# Helical contacts between a minibinder and a DRTGG domain-containing protein

An isoleucine, exposed on a helix next to an aspartate, marked the site on the target, a DRTGG domain-containing protein from a Lentisphaerota bacterium. Side chains from the first and third helices of a 70-residue minibinder converged on it.

Target sequence: MKIADFIEPLNCKVIHQGRNFEEIEIRHVVASDLMSDVLVVDKDQLMLVTSLPSDQVIRTADIVGIHVILVVNHKTLPESMISLAKEMDITLIQSPLPKFETCVKLGRLMNLS

Starting binder sequence: SRARRRIRRIAEKIRELAAQEGPEGREFFRRILDAMEELLNSNASDEELQSALEYLLEEYLEFFARRRSQ

This is the structural model for those sequences.
Amino acid sequence: MKIADFIEPLNCKVIHQGRNFEEIEIRHVVASDLMSDVLVVDKDQLMLVTSLPSDQVIRTADIVGIHVILVVNHKTLPESMISLAKEMDITLIQSPLPKFETCVKLGRLMNLS
Amino acid sequence: SRARRRIRRIAEKIRELAAQEGPEGREFFRRILDAMEELLNSNASDEELQSALEYLLEEYLEFFARRRSQ
């Protein structure tokens, strides 16, 4: 799945576009508000889906090699979070949708069975 | 091993980040990197290495949380 594939279906706003935005292929998704759950996922081409609007989300993503973060549930993103995403070249995306509905729509777009 | 490759990749990232830190941050990251080197030199299983790495990464995140409280 490309990032562009879910922008309209999930009513997204792109807050920061990383350098490889159009080339990123997403093959796996972790959905959690607990960064301990994210730290244990050892998969390439991983997108993080979370409702936690925090700098720790960006730092977790950076250290484990996640380059795409989708923040759901209408969360307002702190300026410090946005600045850190820019610094670490992480694509940061916002959606108004709840986490479960987001995961269902992503699953359909990714042809998960 | 896959766990050892992950530890090496993360250690490289931490070395890059340490170059941007002041003395306190560099000392903290040095301790994290030393612990990772000990893990790489151990006979631990992949499961044990992953658990130890997760512990170290939680400490890494906590460092930034504490720095914000000052």
């Amino acid at each position: 799945m490309k990032i562009a594939d879910f922008i309209e279906p999930l009513n997204c706003k792109v807050i920061h576009q990383g350098r490889n935005f159009e080339e990123i292929e997403i093959r796996h998704v972790v959905a959690s508000d607990l960064m301990s759950d994210v730290l244990v996922v050892d998969k390439d081409q991983l997108m993080l889906v979370t409702s936690l609007p925090s700098d720790q989300v960006i730092r977790t993503a950076d250290i484990v090699g996640i380059h795409v973060i989708l923040v759901v549930n209408h969360k307002t993103l702190p300026e410090s979070m946005i600045s850190l995403a820019k610094e670490m070249d992480i694509t940061l995306i916002q959606s108004p949708l709840p986490k479960f509905e987001t995961c269902v729509k992503l699953g359909r777009l990714m042809n998960l069975s | 091993s896959r766990a050892r490759r992950r530890i090496r990749r993360i250690a490289e990232k931490i070395r890059e980040l340490a170059a941007q830190e002041g003395p306190e941050g560099r000392e903290f990251f040095r301790r994290i990197l030393d612990a990772m080197e000990e893990l790489l030199n151990s006979n631990a299983s992949d499961e044990e290495l992953q658990s130890a790495l997760e512990y170290l990464l939680e400490e890494y995140l906590e460092f930034f949380a504490r720095r914000r409280s000052q």

All structures were predicted, and the binding outcomes were computed from them rather than measured. Each design introduced binder mutations into the best sequence so far, called the parent.

## Arg6Tyr

Arg6, in the binder's first helix, formed a salt bridge with target Asp42 and hydrogen bonds to the backbone of Leu39 and Val41. Arg6Tyr was predicted to bind more loosely than the parent and was dropped. The tyrosine kept the bond to Leu39 and lay against Leu39, Val40 and Asp42, but this packing apparently did not repay the lost polar contacts.

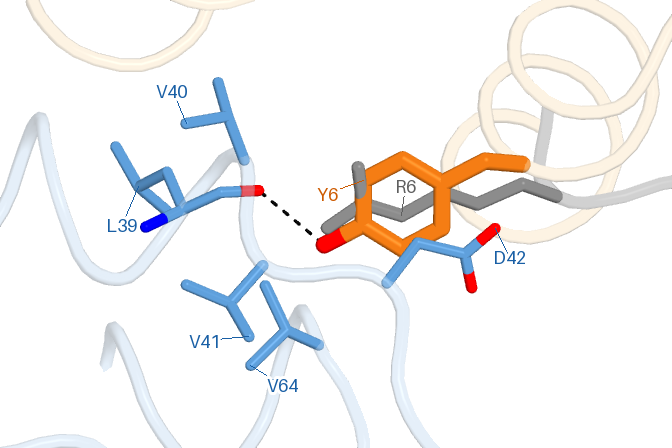
Arg6Tyr near target Leu39, Val40, Val41 and Asp42, with the old side chain gray, the new one orange and target residues blue. Throughout, dashed lines are the polar contacts of just the one model drawn; the text counts only contacts that most of the models share.

## Lys13Asn

Farther along that helix, Lys13 paired with target Asp62 and rested on Ile63. After Lys13Asn, the binder showed a large loss in predicted affinity, and the parent stayed. No reliable complex emerged; a short, neutral amide probably could not replace the lysine's reach and charge.

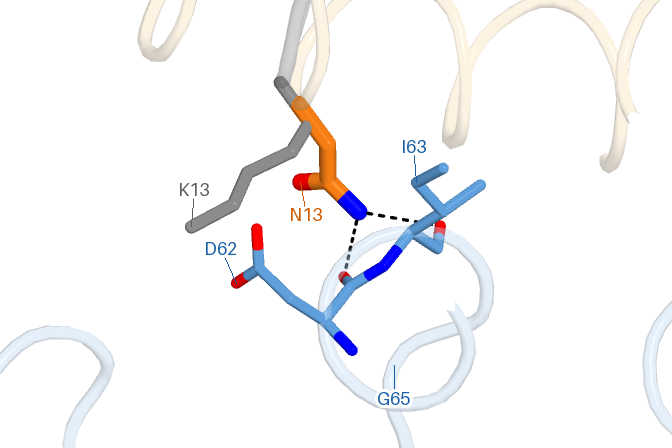
Lys13Asn with target Asp62, Ile63 and Gly65.

## Lys13Glu, Gln50Met, Leu61Asn and Phe64Val

A charge reversal opposite target Asp62 accompanied three mutations in the third helix. There, Gln50 grazed target Asp42, Leu61 lay against Leu39, Arg59 and Thr60, and Phe64 covered Arg59. The set was computed to be strongly affinity-reducing and was discarded. With no dependable structure, charge repulsion and lost nonpolar packing were both plausible causes.

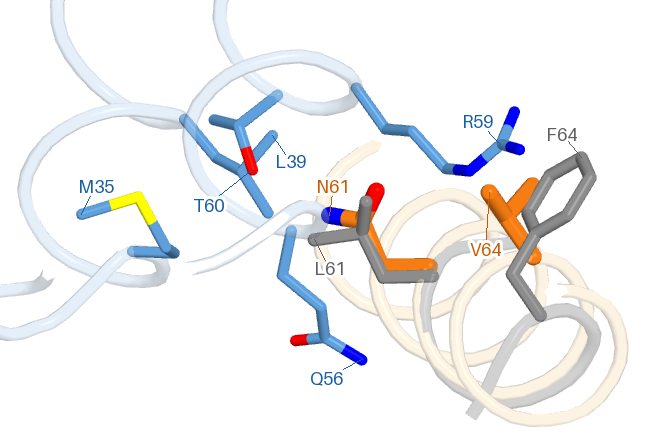
Leu61Asn and Phe64Val laid onto the parent's pose, with target Met35, Leu39, Gln56, Arg59 and Thr60.

## Arg6Asn, Lys13Arg, Glu58Leu and Ala65Tyr

Arg6 and Lys13 held target Asp42 and Asp62, whereas in the third helix Glu58 scarcely reached target Ser36 and Leu39, and Ala65 brushed Gln56. Following these mutations, the target was predicted to be bound about as well as by the parent, which was retained. Asn6 hydrogen-bonded to Asp42, Arg13 kept its salt bridge, Leu58 settled against Ser36 and Leu39, and Tyr65 remained peripheral. Added packing may have offset the ion pair lost at position 6.

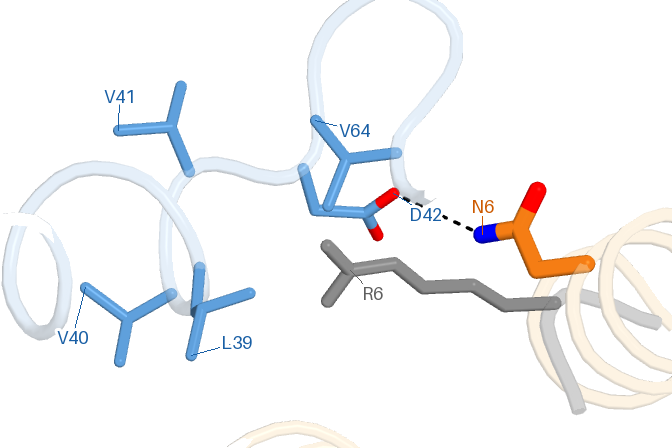
Arg6Asn with target Leu39, Val41 and Asp42.

## Ile10Tyr and Phe64Leu

Ile10, in the first helix, contacted target Ile63, and Phe64 contacted target Arg59. When the binder took on both mutations, its modelled engagement was severely impaired, so neither was kept. The binding geometry became uncertain. Tyrosine may have crowded Ile63, or leucine may have covered Arg59 poorly.

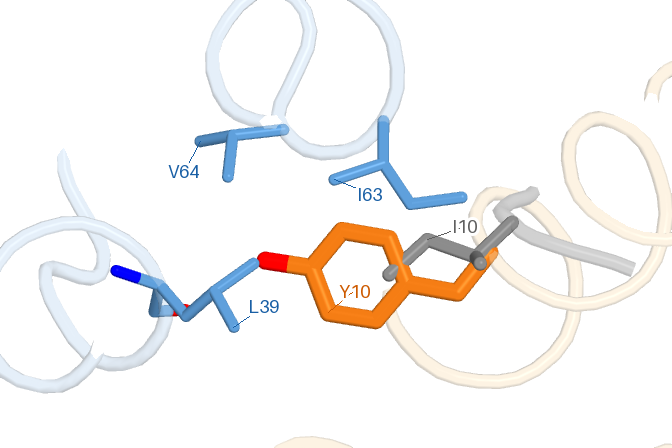
Ile10Tyr with target Leu39, Ile63 and Val64.

## Arg9His, Gln50Asp, Glu54Phe and Phe64Ala

Binder Arg9 and Gln50 lay at the fringe of target Asp42, while Glu54 and Phe64 leaned on target Val40 and Arg59. Against the target, this design was predicted to perform far worse than the parent and was set aside. It could not be placed reliably. Every design replacing Phe64 had now fared badly, although always in company with other mutations.

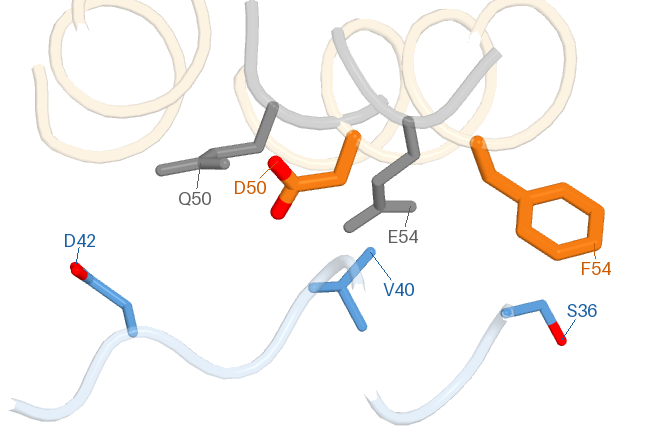
Glu54Phe and Gln50Asp with target Ser36, Val40 and Asp42.

## Leu17Met

Leu17, in the first helix, made only glancing contact with target Asp62 and Ile63. Leu17Met was predicted to be essentially indistinguishable from the parent and was not adopted. Methionine merely skimmed Asp62, suggesting that another nonpolar chain had little to offer there.

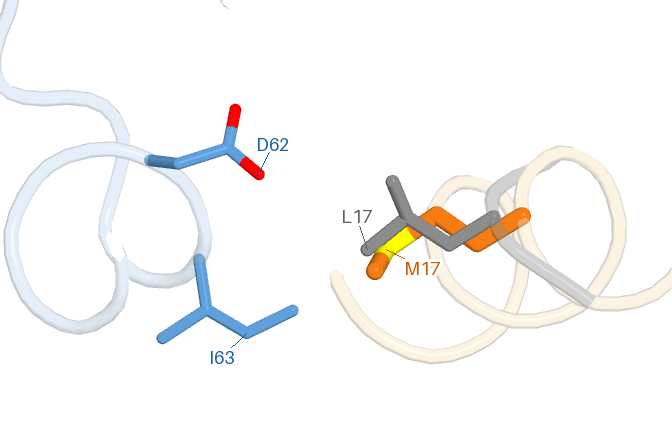
Leu17Met with target Asp62 and Ile63.

## Leu61Gln

Leu61 nestled among target Leu39, Arg59 and Thr60, with a backbone hydrogen bond to Gln56. After Leu61Gln, predicted affinity fell steeply, and leucine was retained. No trustworthy arrangement was found, but burying a polar amide in place of a hydrocarbon was a likely penalty, consistent with the earlier design containing Asn61.

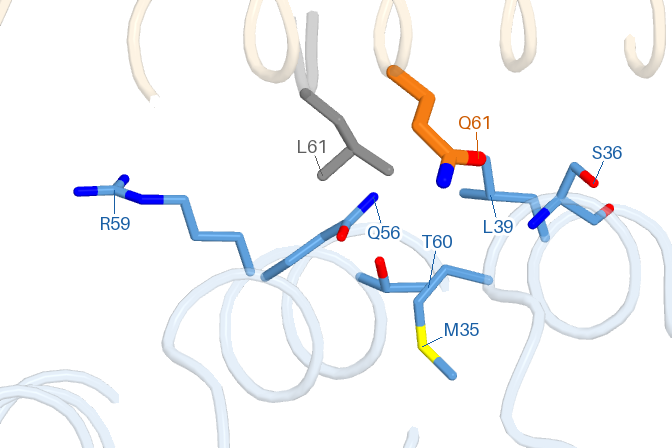
Leu61Gln with target Leu39, Gln56, Arg59 and Thr60.

## Leu17Lys

Leu17, at the margin of target Asp62 and Ile63, was next replaced by lysine. The mutation was computed to be affinity-enhancing, and this design became the parent. Lys17 formed a salt bridge with Asp62, whose backbone also gained a hydrogen bond from binder Lys13. Since the similarly long methionine had made no difference, charge was the probable cause.

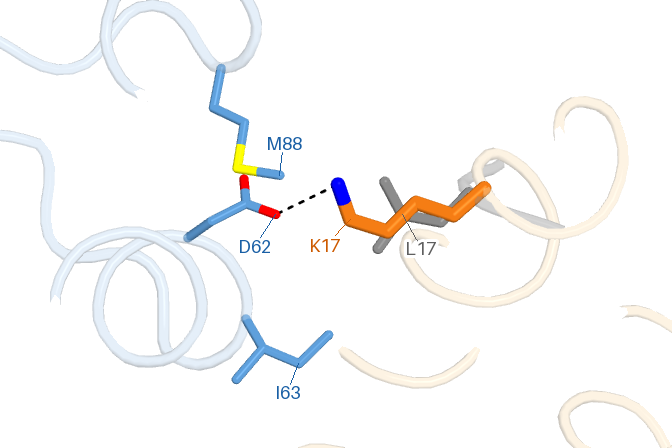
Leu17Lys with target Asp62, Ile63 and Met88.

## Arg6Tyr in the presence of Lys17

Arg6 still engaged target Asp42 and the backbone of Leu39 and Val41. Following Arg6Tyr, the target was predicted to be bound less well than by the parent, which stood. Tyrosine again traded the salt bridge and the Val41 bond for packing on Val40, apparently an unfavorable exchange by itself.

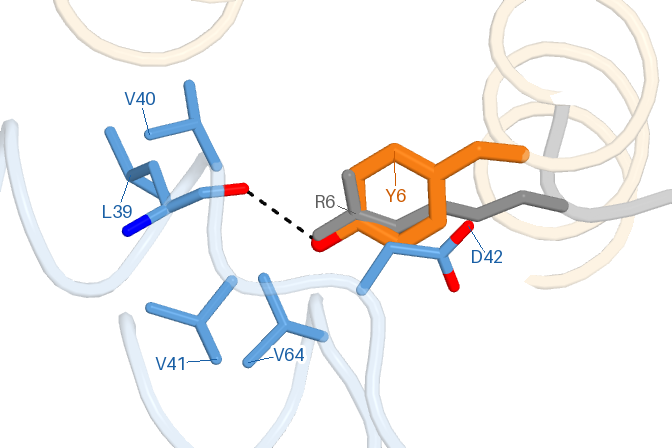
Arg6Tyr with target Leu39, Val40, Val41 and Asp42.

## Arg6Tyr, Ile14Val, Gln50Thr and Glu54Arg

In the first helix, Arg6 paired with target Asp42 and Ile14 touched Ile63; in the third, Gln50 grazed target Asp42 and Glu54 rested on Val40. With all four mutations, the binder's modelled engagement was enhanced, and the set was carried forward.

Tyr6, Thr50 and Arg54 gathered around target Val40, while Val14 stayed on Ile63. Arg54 also formed a salt bridge with target Asp37 and a hydrogen bond to the backbone of Ser36. These contacts may have compensated for the loss of Arg6, although no single mutation could be credited.

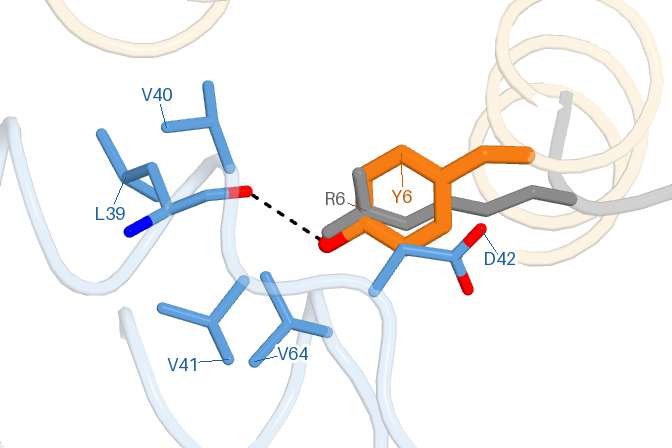
Arg6Tyr with target Leu39, Val40, Asp42 and Val64.

## Glu58Met

In this parent, Glu58 lay against target Ser36 and hydrogen-bonded to it. The Glu58Met design performed better against the target in the predictions and became the parent. Methionine gave up the hydrogen bond but spanned Ser36 and Leu39. A flexible nonpolar chain probably suited the target leucine better than a carboxylate did, echoing the contacts of Leu58 earlier.

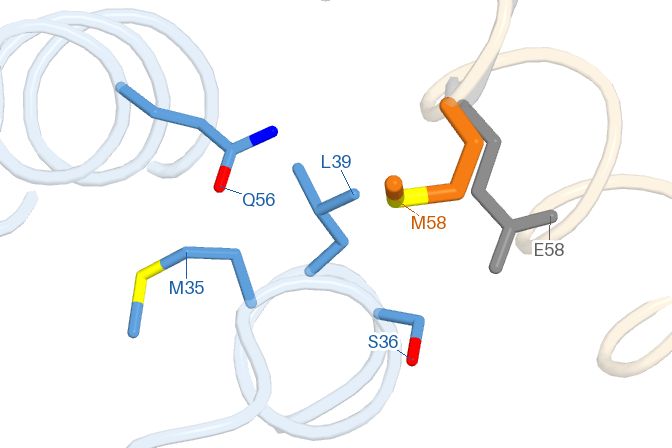
Glu58Met with target Met35, Ser36, Leu39 and Gln56.

## Arg54Leu

Arg54 combined packing on target Ser36 and Val40 with polar bonds to Asp37 and the Ser36 backbone. Arg54Leu was predicted to loosen binding and was rejected. Leucine touched Ser36, Leu39 and Val40, but the polar bonds vanished and binder Tyr6 lost its packing on Val40. The arginine's charged tip thus appeared more valuable than extra nonpolar contact.

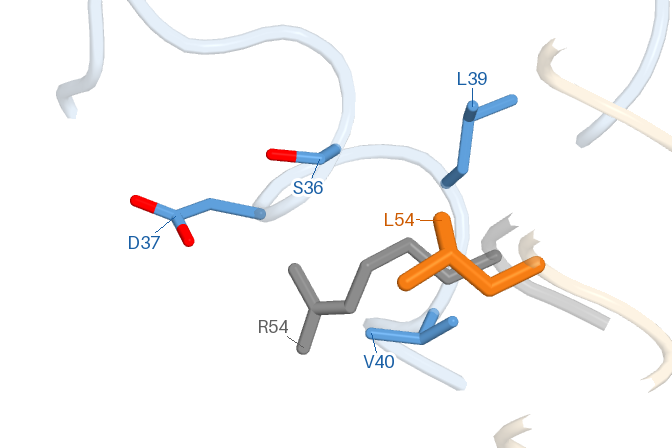
Arg54Leu with target Ser36, Asp37, Leu39 and Val40.

## Lys13Met and Thr50Val

Lys13 lay across target Asp62 and Ile63, pairing with the aspartate, and Thr50 touched target Val40. After both mutations, the binder showed a large drop in computed affinity, leaving the parent in place. Val50 maintained its contact, whereas Met13 hardly reached either partner. The lost salt bridge was the likelier cause, though this design did not isolate it.

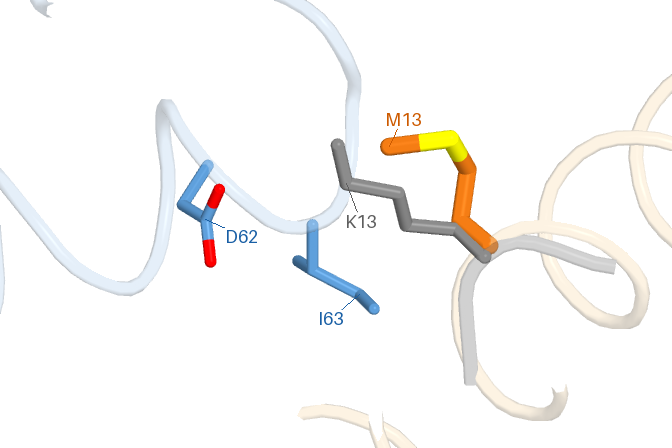
Lys13Met with target Asp62 and Ile63.

## Arg9Lys

By now Arg9, in the first helix, formed salt bridges with target Asp42 and Asp44. Arg9Lys was computed to be roughly affinity-neutral, and arginine stayed. Lysine paired only with Asp44, suggesting that either cation sufficed beside these acids.

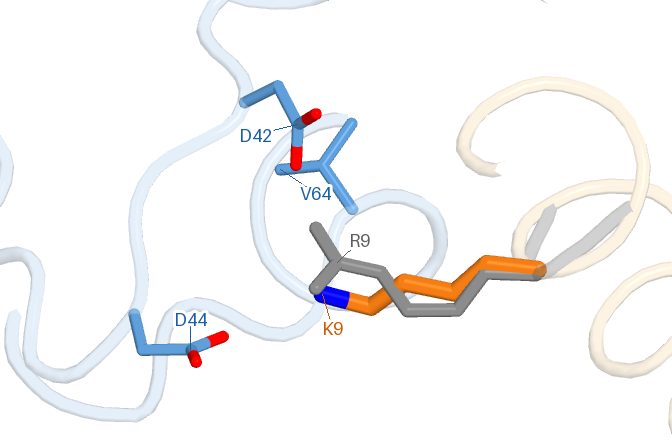
Arg9Lys with target Asp42, Asp44 and Val64.

## Lys13Arg

Lys13, still paired with target Asp62 and resting on Ile63, was exchanged for arginine. Following this mutation, the target was expected to be bound about as well as by the parent, which was kept. Arg13 remained on Ile63 and hydrogen-bonded to the backbone of Asp62 instead of forming a salt bridge. A long, positive side chain seemed to matter more than its exact bonding.

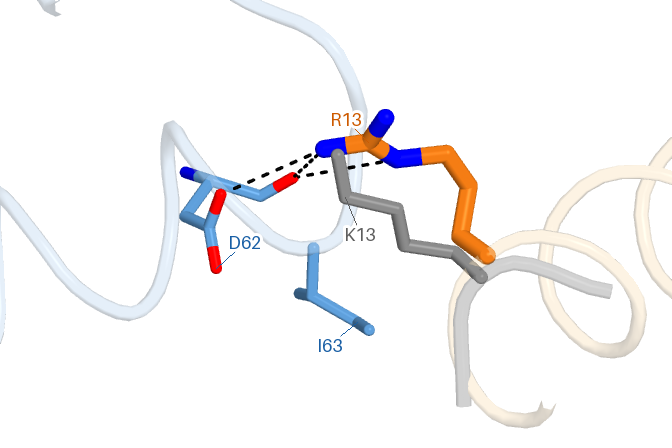
Lys13Arg with target Asp62 and Ile63.

## Ile32Leu and Arg68Ala

Ile32, in the second helix, had no persistent target contact, while Arg68, near the end of the third, paired with target Asp55. When the binder took on both mutations, its predicted engagement was enhanced, and both were kept. Neither new residue touched the target steadily and a salt bridge was lost, so the contacts did not explain the gain.

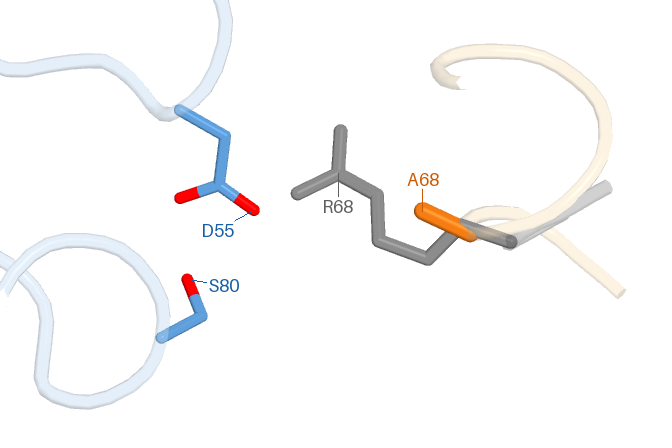
Arg68Ala with target Asp55 and Ser80.

## The resulting binder

That design was the best overall, predicted to bind far better than the start. It carried Arg6Tyr, Ile14Val, Leu17Lys, Ile32Leu, Gln50Thr, Glu54Arg, Glu58Met and Arg68Ala.

Final binder sequence: SRARRYIRRIAEKVREKAAQEGPEGREFFRRLLDAMEELLNSNASDEELTSALRYLLMEYLEFFARRASQ

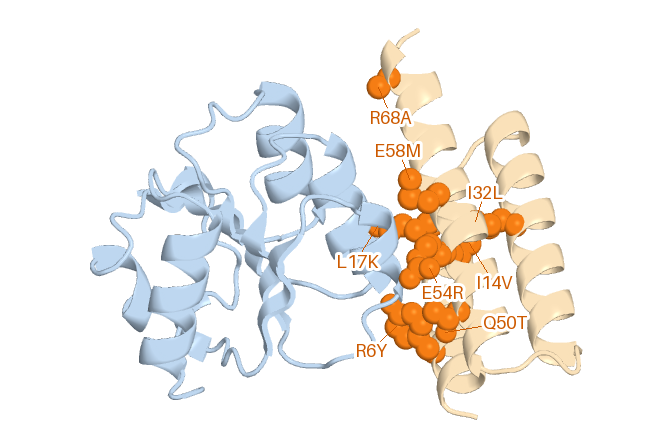
The final complex, with the target pale blue, the binder pale orange and side chains that differ from the start as orange spheres.

## What the target favored

The predictions favored a nonpolar center bordered by positive charge. Binder Ile10, Val14 and Tyr60 covered target Ile63, while binder Leu57, Met58 and Leu61 covered target Leu39, and Phe64 lay on target Arg59. Around them, the favored side chains were long cations: lysine or arginine at 13 and lysine at 17 for target Asp62, and arginine at 54 for target Asp37. Binder Arg2 and Arg9 paired with target Asp42.

The predictions disfavored a polar amide at binder position 61 and removal of the positive charge at 13 or 54. Replacing Ile10 or Phe64 was suspect, though never examined alone. At position 6, arginine was preferred in direct comparisons, and tyrosine was accommodated only when Val14, Thr50 and Arg54 came with it.